# Side-chain preferences at a nanobody interface with a bacterial cupin

The target is a bacterial cupin type-2 domain-containing protein, possibly one domain of it: MEVIPRNPEAATEILPGVFKTPKVKTDALEVLELEIMPGAALDPHDMPCFVTFFAIEGTGTFTYGDRVVTVPAGDMVRANTGTERFWANRGTTKLRLLVVKSLGEK

The starting binder is a 117-residue nanobody: QVQLQESGGGLVQAGGSLRLSCKASGISISDAQMTWYRQAPGKERELVALIDPEGGTKTVDSVKGRFTISRDNVQNTVYLEMNNLKPEDTAVYYCNALDLVRVRSYWGQGTQVTVSS

Backbone model:
């Protein structure tokens, strides 16, 4: 049994206004938090694995191929590999996401 | 080649005024959500004011009534008019553009505002 604290001091800015905080990394699984300031966005990208997102705080805009969806706090997004995607924050408060990468799953 | 270039910062006495400008190139601000941020030493970057493509604005409570965001789509420039400045407004001010056509976010390099008591 392991309790992993939030640990915001470990956050690193990976893009302007986008912060990543690691939580767990194994051969099968990577868990991290993303914090996205209002007006910030990740670059469009694909992932080599299945990714689950949970919106902890704020409301995000998730682009997946030609689809754009609004994801409020409490909602979850599950994304297959093979489609370009990214998050953006069109709101006025911080967007905080839990990110779970299933490193063998597509 | 998207660039955001801030200007208008400087040293000013408490109670004074400054006007910040953010000139955009490589994108049209008429298709973007434009935001001013500030970051004081040792603090997190915080939203100050934003303006959407339709001209709707939001301003944080700490600067409401003192700061006004506006834009000039012809000059492709966003402004932050800052009045009744206080020492607590001292920070680097950043311009952000969330381009809704390309769905990309861009940041300027920032301009220093220093308010002496």
């Amino acid at each position: 049994m392991e309790v992993i604290p939030r640990n915001p001091e470990a956050a690193t800015e990976i893009l302007p206004g986008v912060f990543k905080t690691p939580k767990v990394k194994t051969d099968a699984l990577e868990v991290l938090e993303l914090e996205i300031m209002p007006g910030a966005a990740l670059d469009p990208h694909d992932m080599p694995c299945f990714v689950t997102f949970f919106a902890i705080e704020g409301t995000g805009t998730f682009t997946y191929g030609d689809r754009v969806v609004t994801v409020p706090a409490g909602d979850m997004v599950r994304a297959n590999t093979g489609t370009e995607r990214f998050w953006a924050n069109r709101g006025t408060t911080k967007l905080r996401l839990l990110v779970v990468k299933s490193l063998g799953e597509k | 080649q998207v660039q955001l270039q801030e200007s208008g910062g400087g040293l000013v006495q408490a109670g004074g005024s400054l006007r910040l400008s953010c000139k955009a190139s490589g994108i049209s601000i008429s298709d973007a959500q434009m935001t001013w941020y500030r970051q004081a030493p040792g603090k997190e970057r915080e939203l100050v004011a934003l303006i959407d493509p339709e001209g709707g604005t939001k301003t944080v409570d700490s600067v409401k009534g003192r700061f006004t965001i506006s834009r000039d789509n012809v000059q492709n420039t966003v402004y932050l008019e800052m009045n009744n400045l206080k020492p607590e407004d001292t920070a680097v001010y950043y311009c952000n553009a969330l381009d809704l056509v390309r769905v990309r976010s861009y940041w300027g390099q920032g301009t220093q505002v220093t308010v002496s008591s």

The site on the target is made mostly of loops, including P16, the stretch from M37 to P44 and the stretch from N89 to T93, with neighbouring strands contributing T63, F86 and A88. The nanobody, numbered sequentially rather than by an antibody scheme, approaches with its framework and CDR loops. Its framework residues lie against target P16, M37, P38 and T92, and CDR2 also meets T92. CDR3 reaches across target G39, R90 and F86, and its R104 forms a salt bridge with target D43.

None of these binders has been made or assayed, and all structures and binding effects are computed. Each variant carries one mutation in the nanobody and is compared with the template, the best design up to that point.

## The site at target F86 and T92

V103N, in CDR3, is predicted to be highly advantageous and becomes the template. The valine rests against the ring of target F86. Asparagine keeps that contact and adds a hydrogen bond to target R90. A plausible inference is that its short, flat amide has the particular size and geometry to suit a spot bordered by both an aromatic ring and a charged side chain.

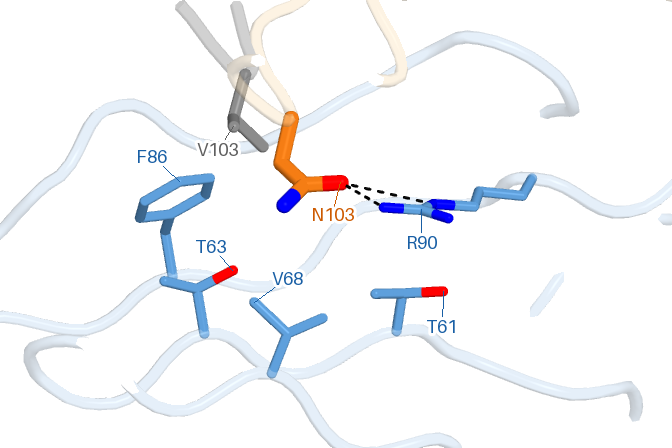
V103N near target F86 and R90, with the old side chain in gray, the new one in orange and target residues in blue. These views use one predicted model apiece and draw its polar contacts as dashes; the discussion ignores those that don't recur across predictions.

N103Y is expected to hurt greatly, and the template keeps its asparagine. Where N103 engages target F86 and R90, the tyrosine variant has no reliably modelled placement on the target. An aromatic ring can pair well with either phenylalanine or arginine, but it may be too bulky to take the place of the small amide here.

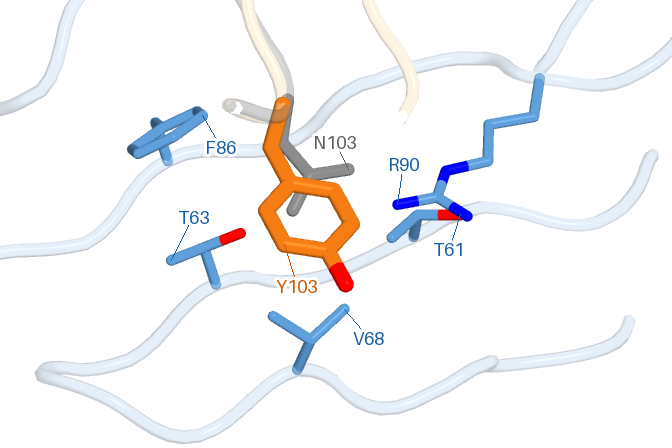
N103Y laid onto the template's pose, with target T63, F86 and R90.

In CDR2, L50Y scores far below the template. The leucine lies against target T92, and with tyrosine the binding mode becomes uncertain. A long, rigid ring cannot adjust as a leucine side chain can, so crowding against this target loop is a possible cause.

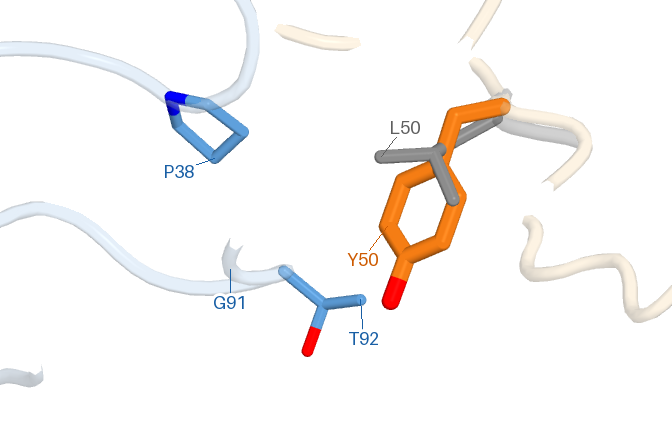
L50Y laid onto the template's pose, with target P38, G91 and T92.

With N103E, the modelled interface deteriorates sharply. A carboxylate might in principle turn the asparagine's hydrogen bond with target R90 into a salt bridge, yet no dependable complex emerges. Glutamate is longer than asparagine and more costly to remove from water, and either property could outweigh the attraction of opposite charges.

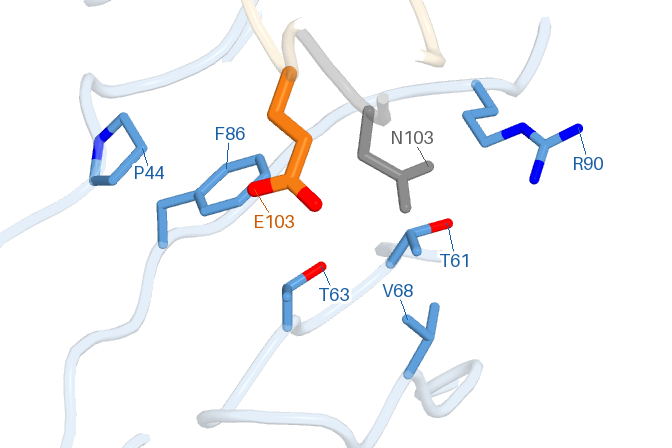
N103E among target P44, T63, F86 and R90.

## Around target R90

L98P, in CDR3, is predicted to be severely damaging. Leucine contacts both target G39 and R90, linking the two main loops of the site, whereas the proline variant cannot be placed with any certainty. Proline has less reach, lacks a backbone NH and restricts the main chain, so it may both remove this link and distort CDR3.

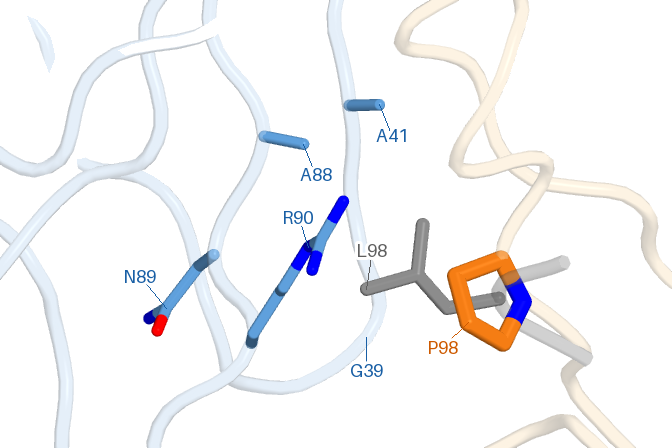
L98P laid onto the template's pose, with target G39, A88 and R90.

The CDR1 mutation Q33E is expected to give a much weaker binder. In the template, glutamine leans on target R90 and hydrogen-bonds to the backbone of G91; with glutamate, the modelled arrangement is unreliable. The two side chains are almost identical in shape, but glutamate is charged and cannot normally donate a hydrogen bond. This suggests that the neutral amide suits the target backbone here, even with an arginine close by.

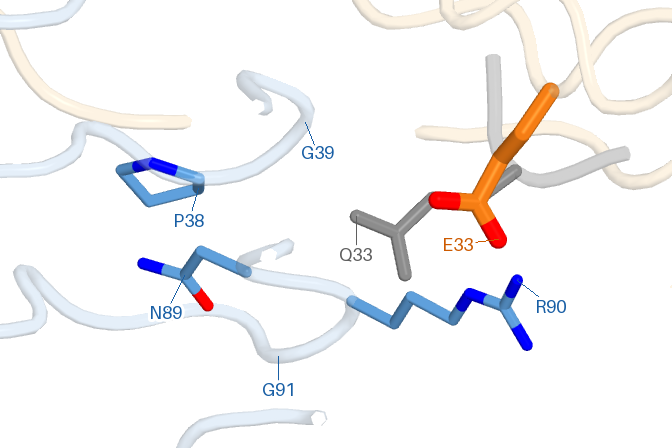
Q33E beside target N89, R90 and G91.

L98D also scores far below the template. The leucine's contacts with target G39 and R90 give way to a complex with no well-defined geometry. Although aspartate is branched like leucine, it replaces a nonpolar tip with a charge, and partly burying that charge probably costs more than the nearby R90 can repay.

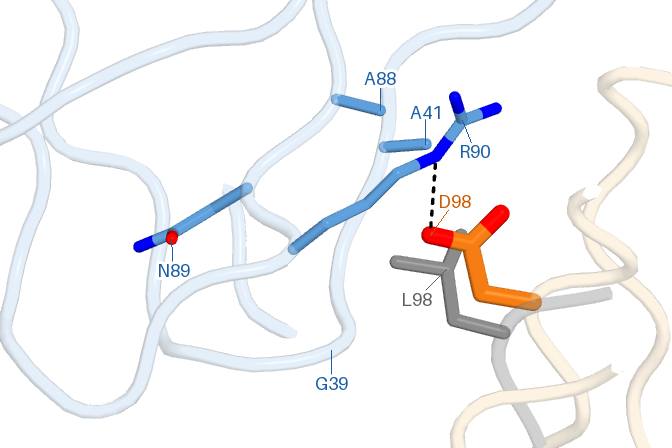
L98D with target G39, A88 and R90.

Lengthening the amide at position 103, in N103Q, is expected to hurt considerably. Glutamine still touches target F86, but the hydrogen bond to R90 is gone, and the side chain instead contacts and hydrogen-bonds to target T63. Binder Y37 also gains a contact with target P38. The extra methylene appears to carry the amide to a different partner, and the new contacts do not make up for the change.

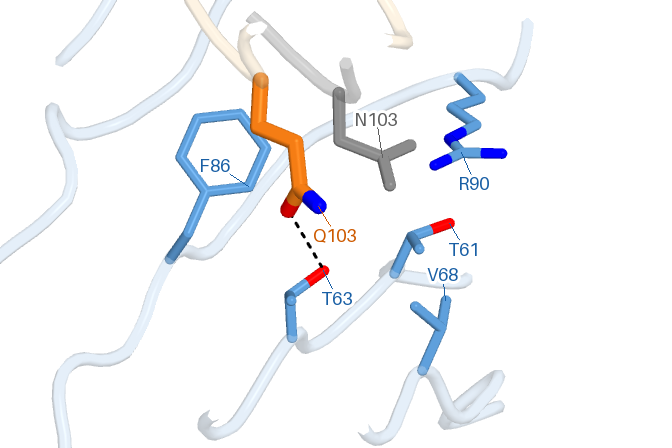
N103Q with target T63, F86 and R90.

## The target loops at T92 and G39

K58G, in CDR2, is predicted to be damaging, though less so than the preceding losses. Lysine lies along target T92 and forms a hydrogen bond with its backbone. Glycine, having no side chain, makes no lasting contact with the target. The loss of that hold on T92 is the simplest explanation, although added backbone flexibility could contribute.

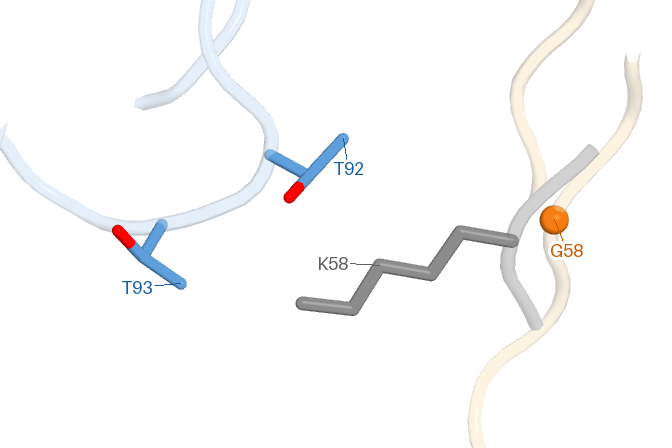
K58G next to target T92 and T93.

The modelled interface deteriorates greatly with the CDR3 mutation S105Y. Serine sits against target A40 and A41 and hydrogen-bonds to the backbone of G39, while the tyrosine variant finds no convincing position on the target. Because these target residues are so small, the binder can approach their backbone closely, probably leaving no room for a ring.

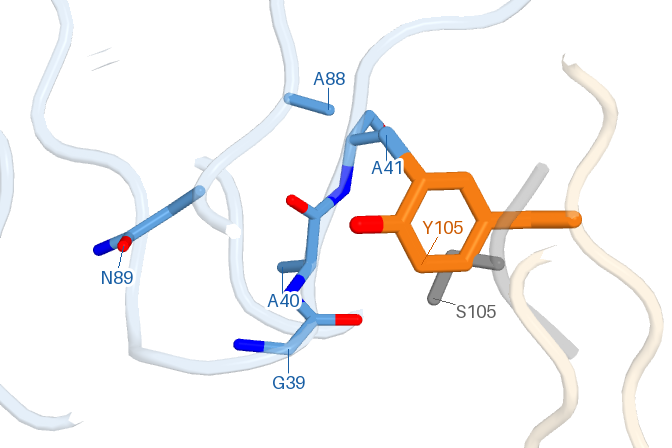
S105Y facing target G39, A40 and A41.

L98N is expected to yield a far weaker binder. As with proline and aspartate, the complex is too uncertain to show what replaces the leucine's contacts with target G39 and R90. Asparagine is neutral, so charge alone cannot account for the losses at this position. Together, these variants suggest a need for a nonpolar side chain with the reach of leucine.

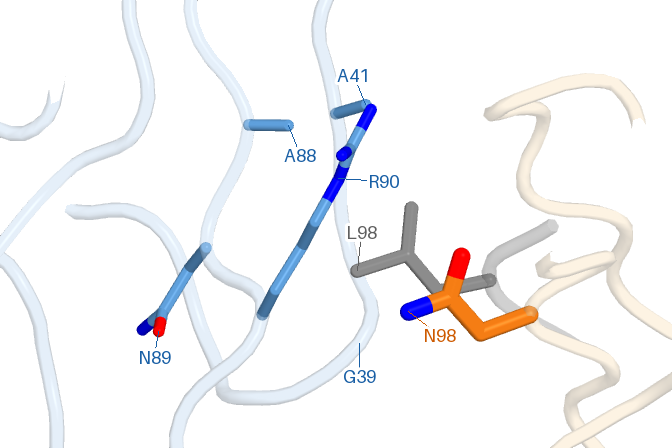
L98N with target G39, A88 and R90.

N96D, at the base of CDR3, is predicted to be very damaging. Asparagine touches target G39 and hydrogen-bonds to its backbone, whereas aspartate leaves the binding mode unresolved. The change resembles Q33E, since an amide next to the target's main chain becomes a carboxylate of the same size. Losing a hydrogen-bond donor and introducing a poorly solvated charge are both plausible causes.

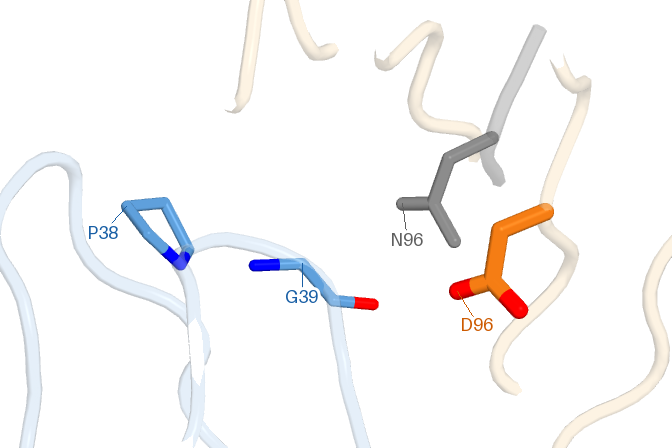
N96D beside target P38 and G39.

## CDR3 beside target F86 and A40

N103T scores far below the template. Threonine nevertheless keeps both the contact with target F86 and the hydrogen bond to R90, and binder Y37 gains a contact with target P38. The contacts do not explain this outcome. They do show that reaching F86 and R90 is not sufficient, so the advantage of asparagine may lie in finer geometry or in its effect on the CDR3 conformation.

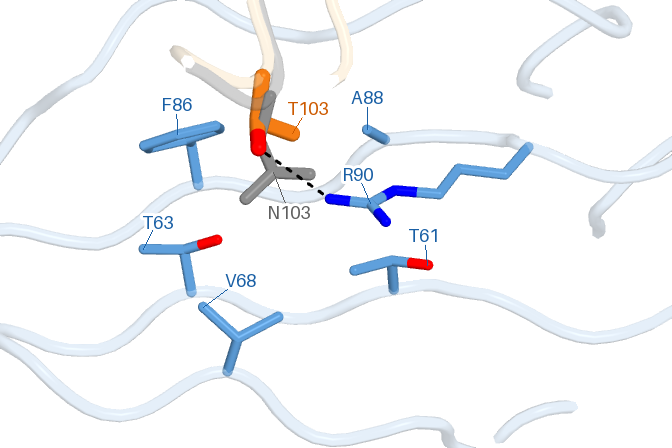
N103T with target F86, A88 and R90.

The smaller hydroxyl side chain introduced by N103S is likewise expected to hurt badly. The asparagine's contacts with target F86 and R90 cannot be traced in this variant, whose placement is doubtful. Serine can form hydrogen bonds, but taken with threonine it suggests that a hydroxyl is a poor substitute for the amide here.

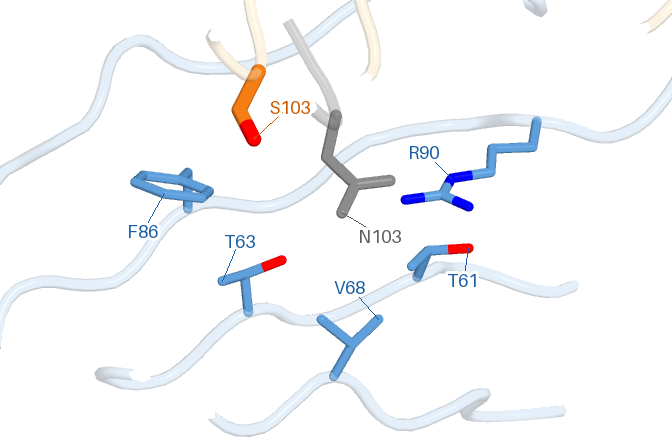
N103S near target T63, F86 and R90.

With N103A, the modelled interface again deteriorates steeply, and no trustworthy complex remains. A methyl group offers little surface to target F86 and cannot hydrogen-bond to R90. Since alanine is unlikely to clash, the result implies that asparagine does more than simply fit the available space.

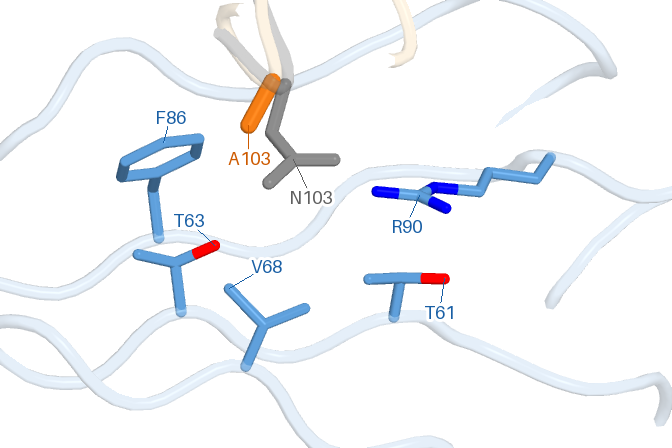
N103A laid onto the template's pose, with target T63, F86 and R90.

S105A is expected to help, and it is carried into the template. Alanine keeps the serine's contacts with target A40 and A41 but lacks its hydrogen bond to the G39 backbone, and binder Q33 loses its contact with target R90. The contacts alone therefore give no reason for the gain. Considered alongside tyrosine, the result suggests a tight, nonpolar spot where the serine's hydrogen bond may not repay the cost of taking a hydroxyl out of water.

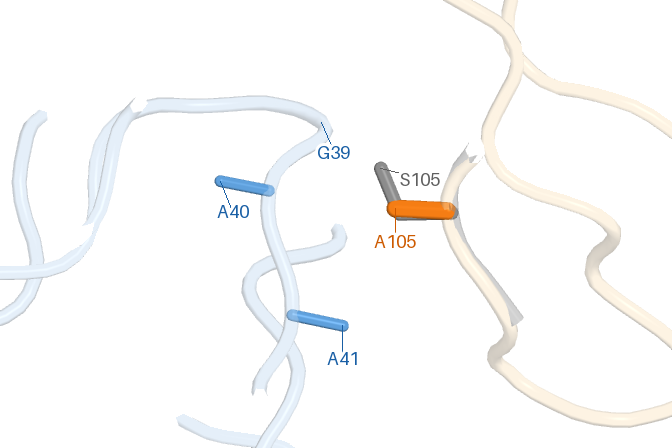
S105A facing target G39, A40 and A41.

## The target loop from R90 to T92

L50F is predicted to be strongly damaging. Leucine rests on target T92, and phenylalanine, like tyrosine, leaves the nanobody without a reliable placement. Phenylalanine has no hydroxyl and is fully hydrophobic, so the likely difficulty in both variants is the size and rigidity of the ring.

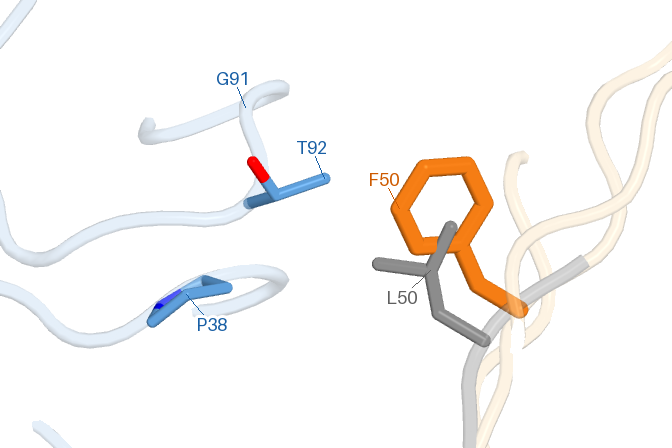
L50F with target P38, G91 and T92.

L100W, in CDR3, scores above the template and replaces it. Leucine only lies against target R90, whereas tryptophan keeps that contact and adds a hydrogen bond from its own backbone to R90. Binder Q33 also regains its contact with R90, and binder L98 now reaches target A88. An indole offers a broad, electron-rich face that suits arginine, and it may help the surrounding binder residues settle around this one.

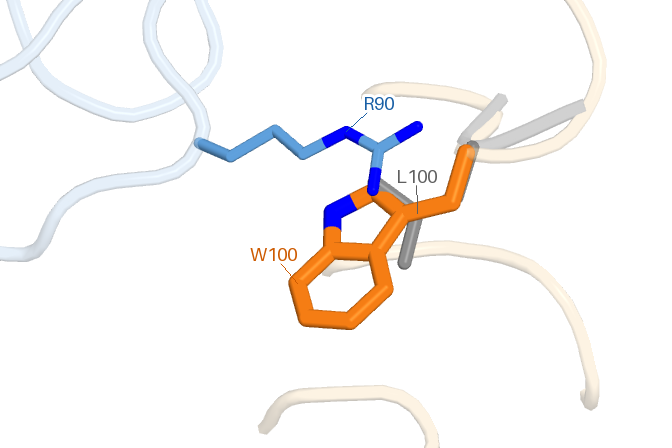
L100W beside target R90.

Q33H is expected to produce a much weaker binder, so glutamine stays. Histidine preserves the contact with target R90 and the hydrogen bond to the G91 backbone, while adding a contact with P38 and a hydrogen bond to the R90 backbone. These contacts do not account for the loss, although the rigid ring may fit with some strain. Richer contacts evidently need not mean stronger predicted binding.

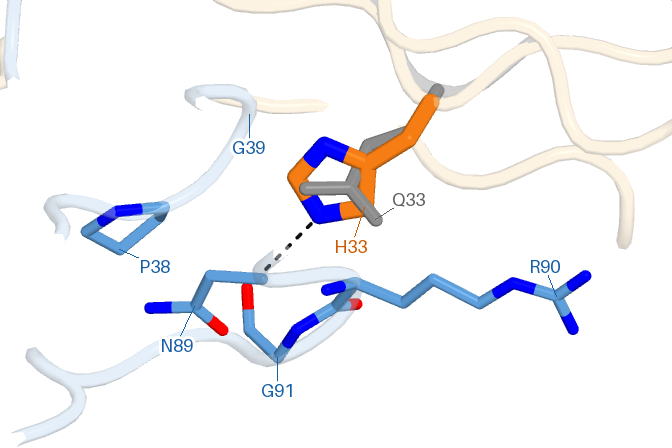
Q33H with target P38, R90 and G91.

## The interface as a whole

The best design combines V103N, S105A and L100W, all in CDR3. It scores far above the starting nanobody, and its interface is modelled with confidence.

Its sequence is: QVQLQESGGGLVQAGGSLRLSCKASGISISDAQMTWYRQAPGKERELVALIDPEGGTKTVDSVKGRFTISRDNVQNTVYLEMNNLKPEDTAVYYCNALDWVRNRAYWGQGTQVTVSS

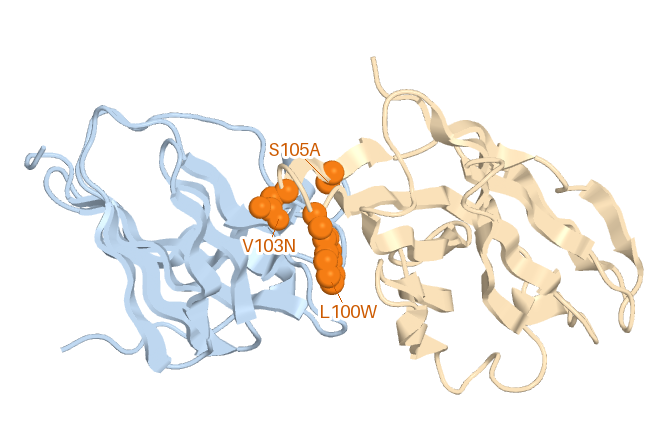
The whole final complex, with the target in pale blue, the binder in pale orange and the side chains that differ from the start as orange spheres.

The predictions favor a binder that surrounds target R90 with neutral side chains. These are a tryptophan at binder position 100, a leucine at 98 that also reaches target G39 and A88, a glutamine at 33 that hydrogen-bonds to the G91 backbone, and an asparagine at 103 that also touches F86. The preference at 103 is narrow, as every alternative examined is predicted to be much poorer.

Along the target loop from G39 to A41, the predictions favor compact side chains, with asparagine at binder position 96 and alanine at 105. At target T92, they favor leucine at 50 and lysine at 58. Binder Y37, L47 and W107 cover target M37, P38 and P16, and binder R104 pairs with target D43, but these positions are never varied, so their importance is untested.

The predictions argue against acidic residues at binder positions 33, 96, 98 and 103, despite the positive charge of target R90. They also disfavor aromatic rings at 33, 50, 103 and 105, proline or small polar residues at 98, and removal of the side chain at 58. Overall, they favor a close match of size and polarity at each position over the accumulation of extra contacts.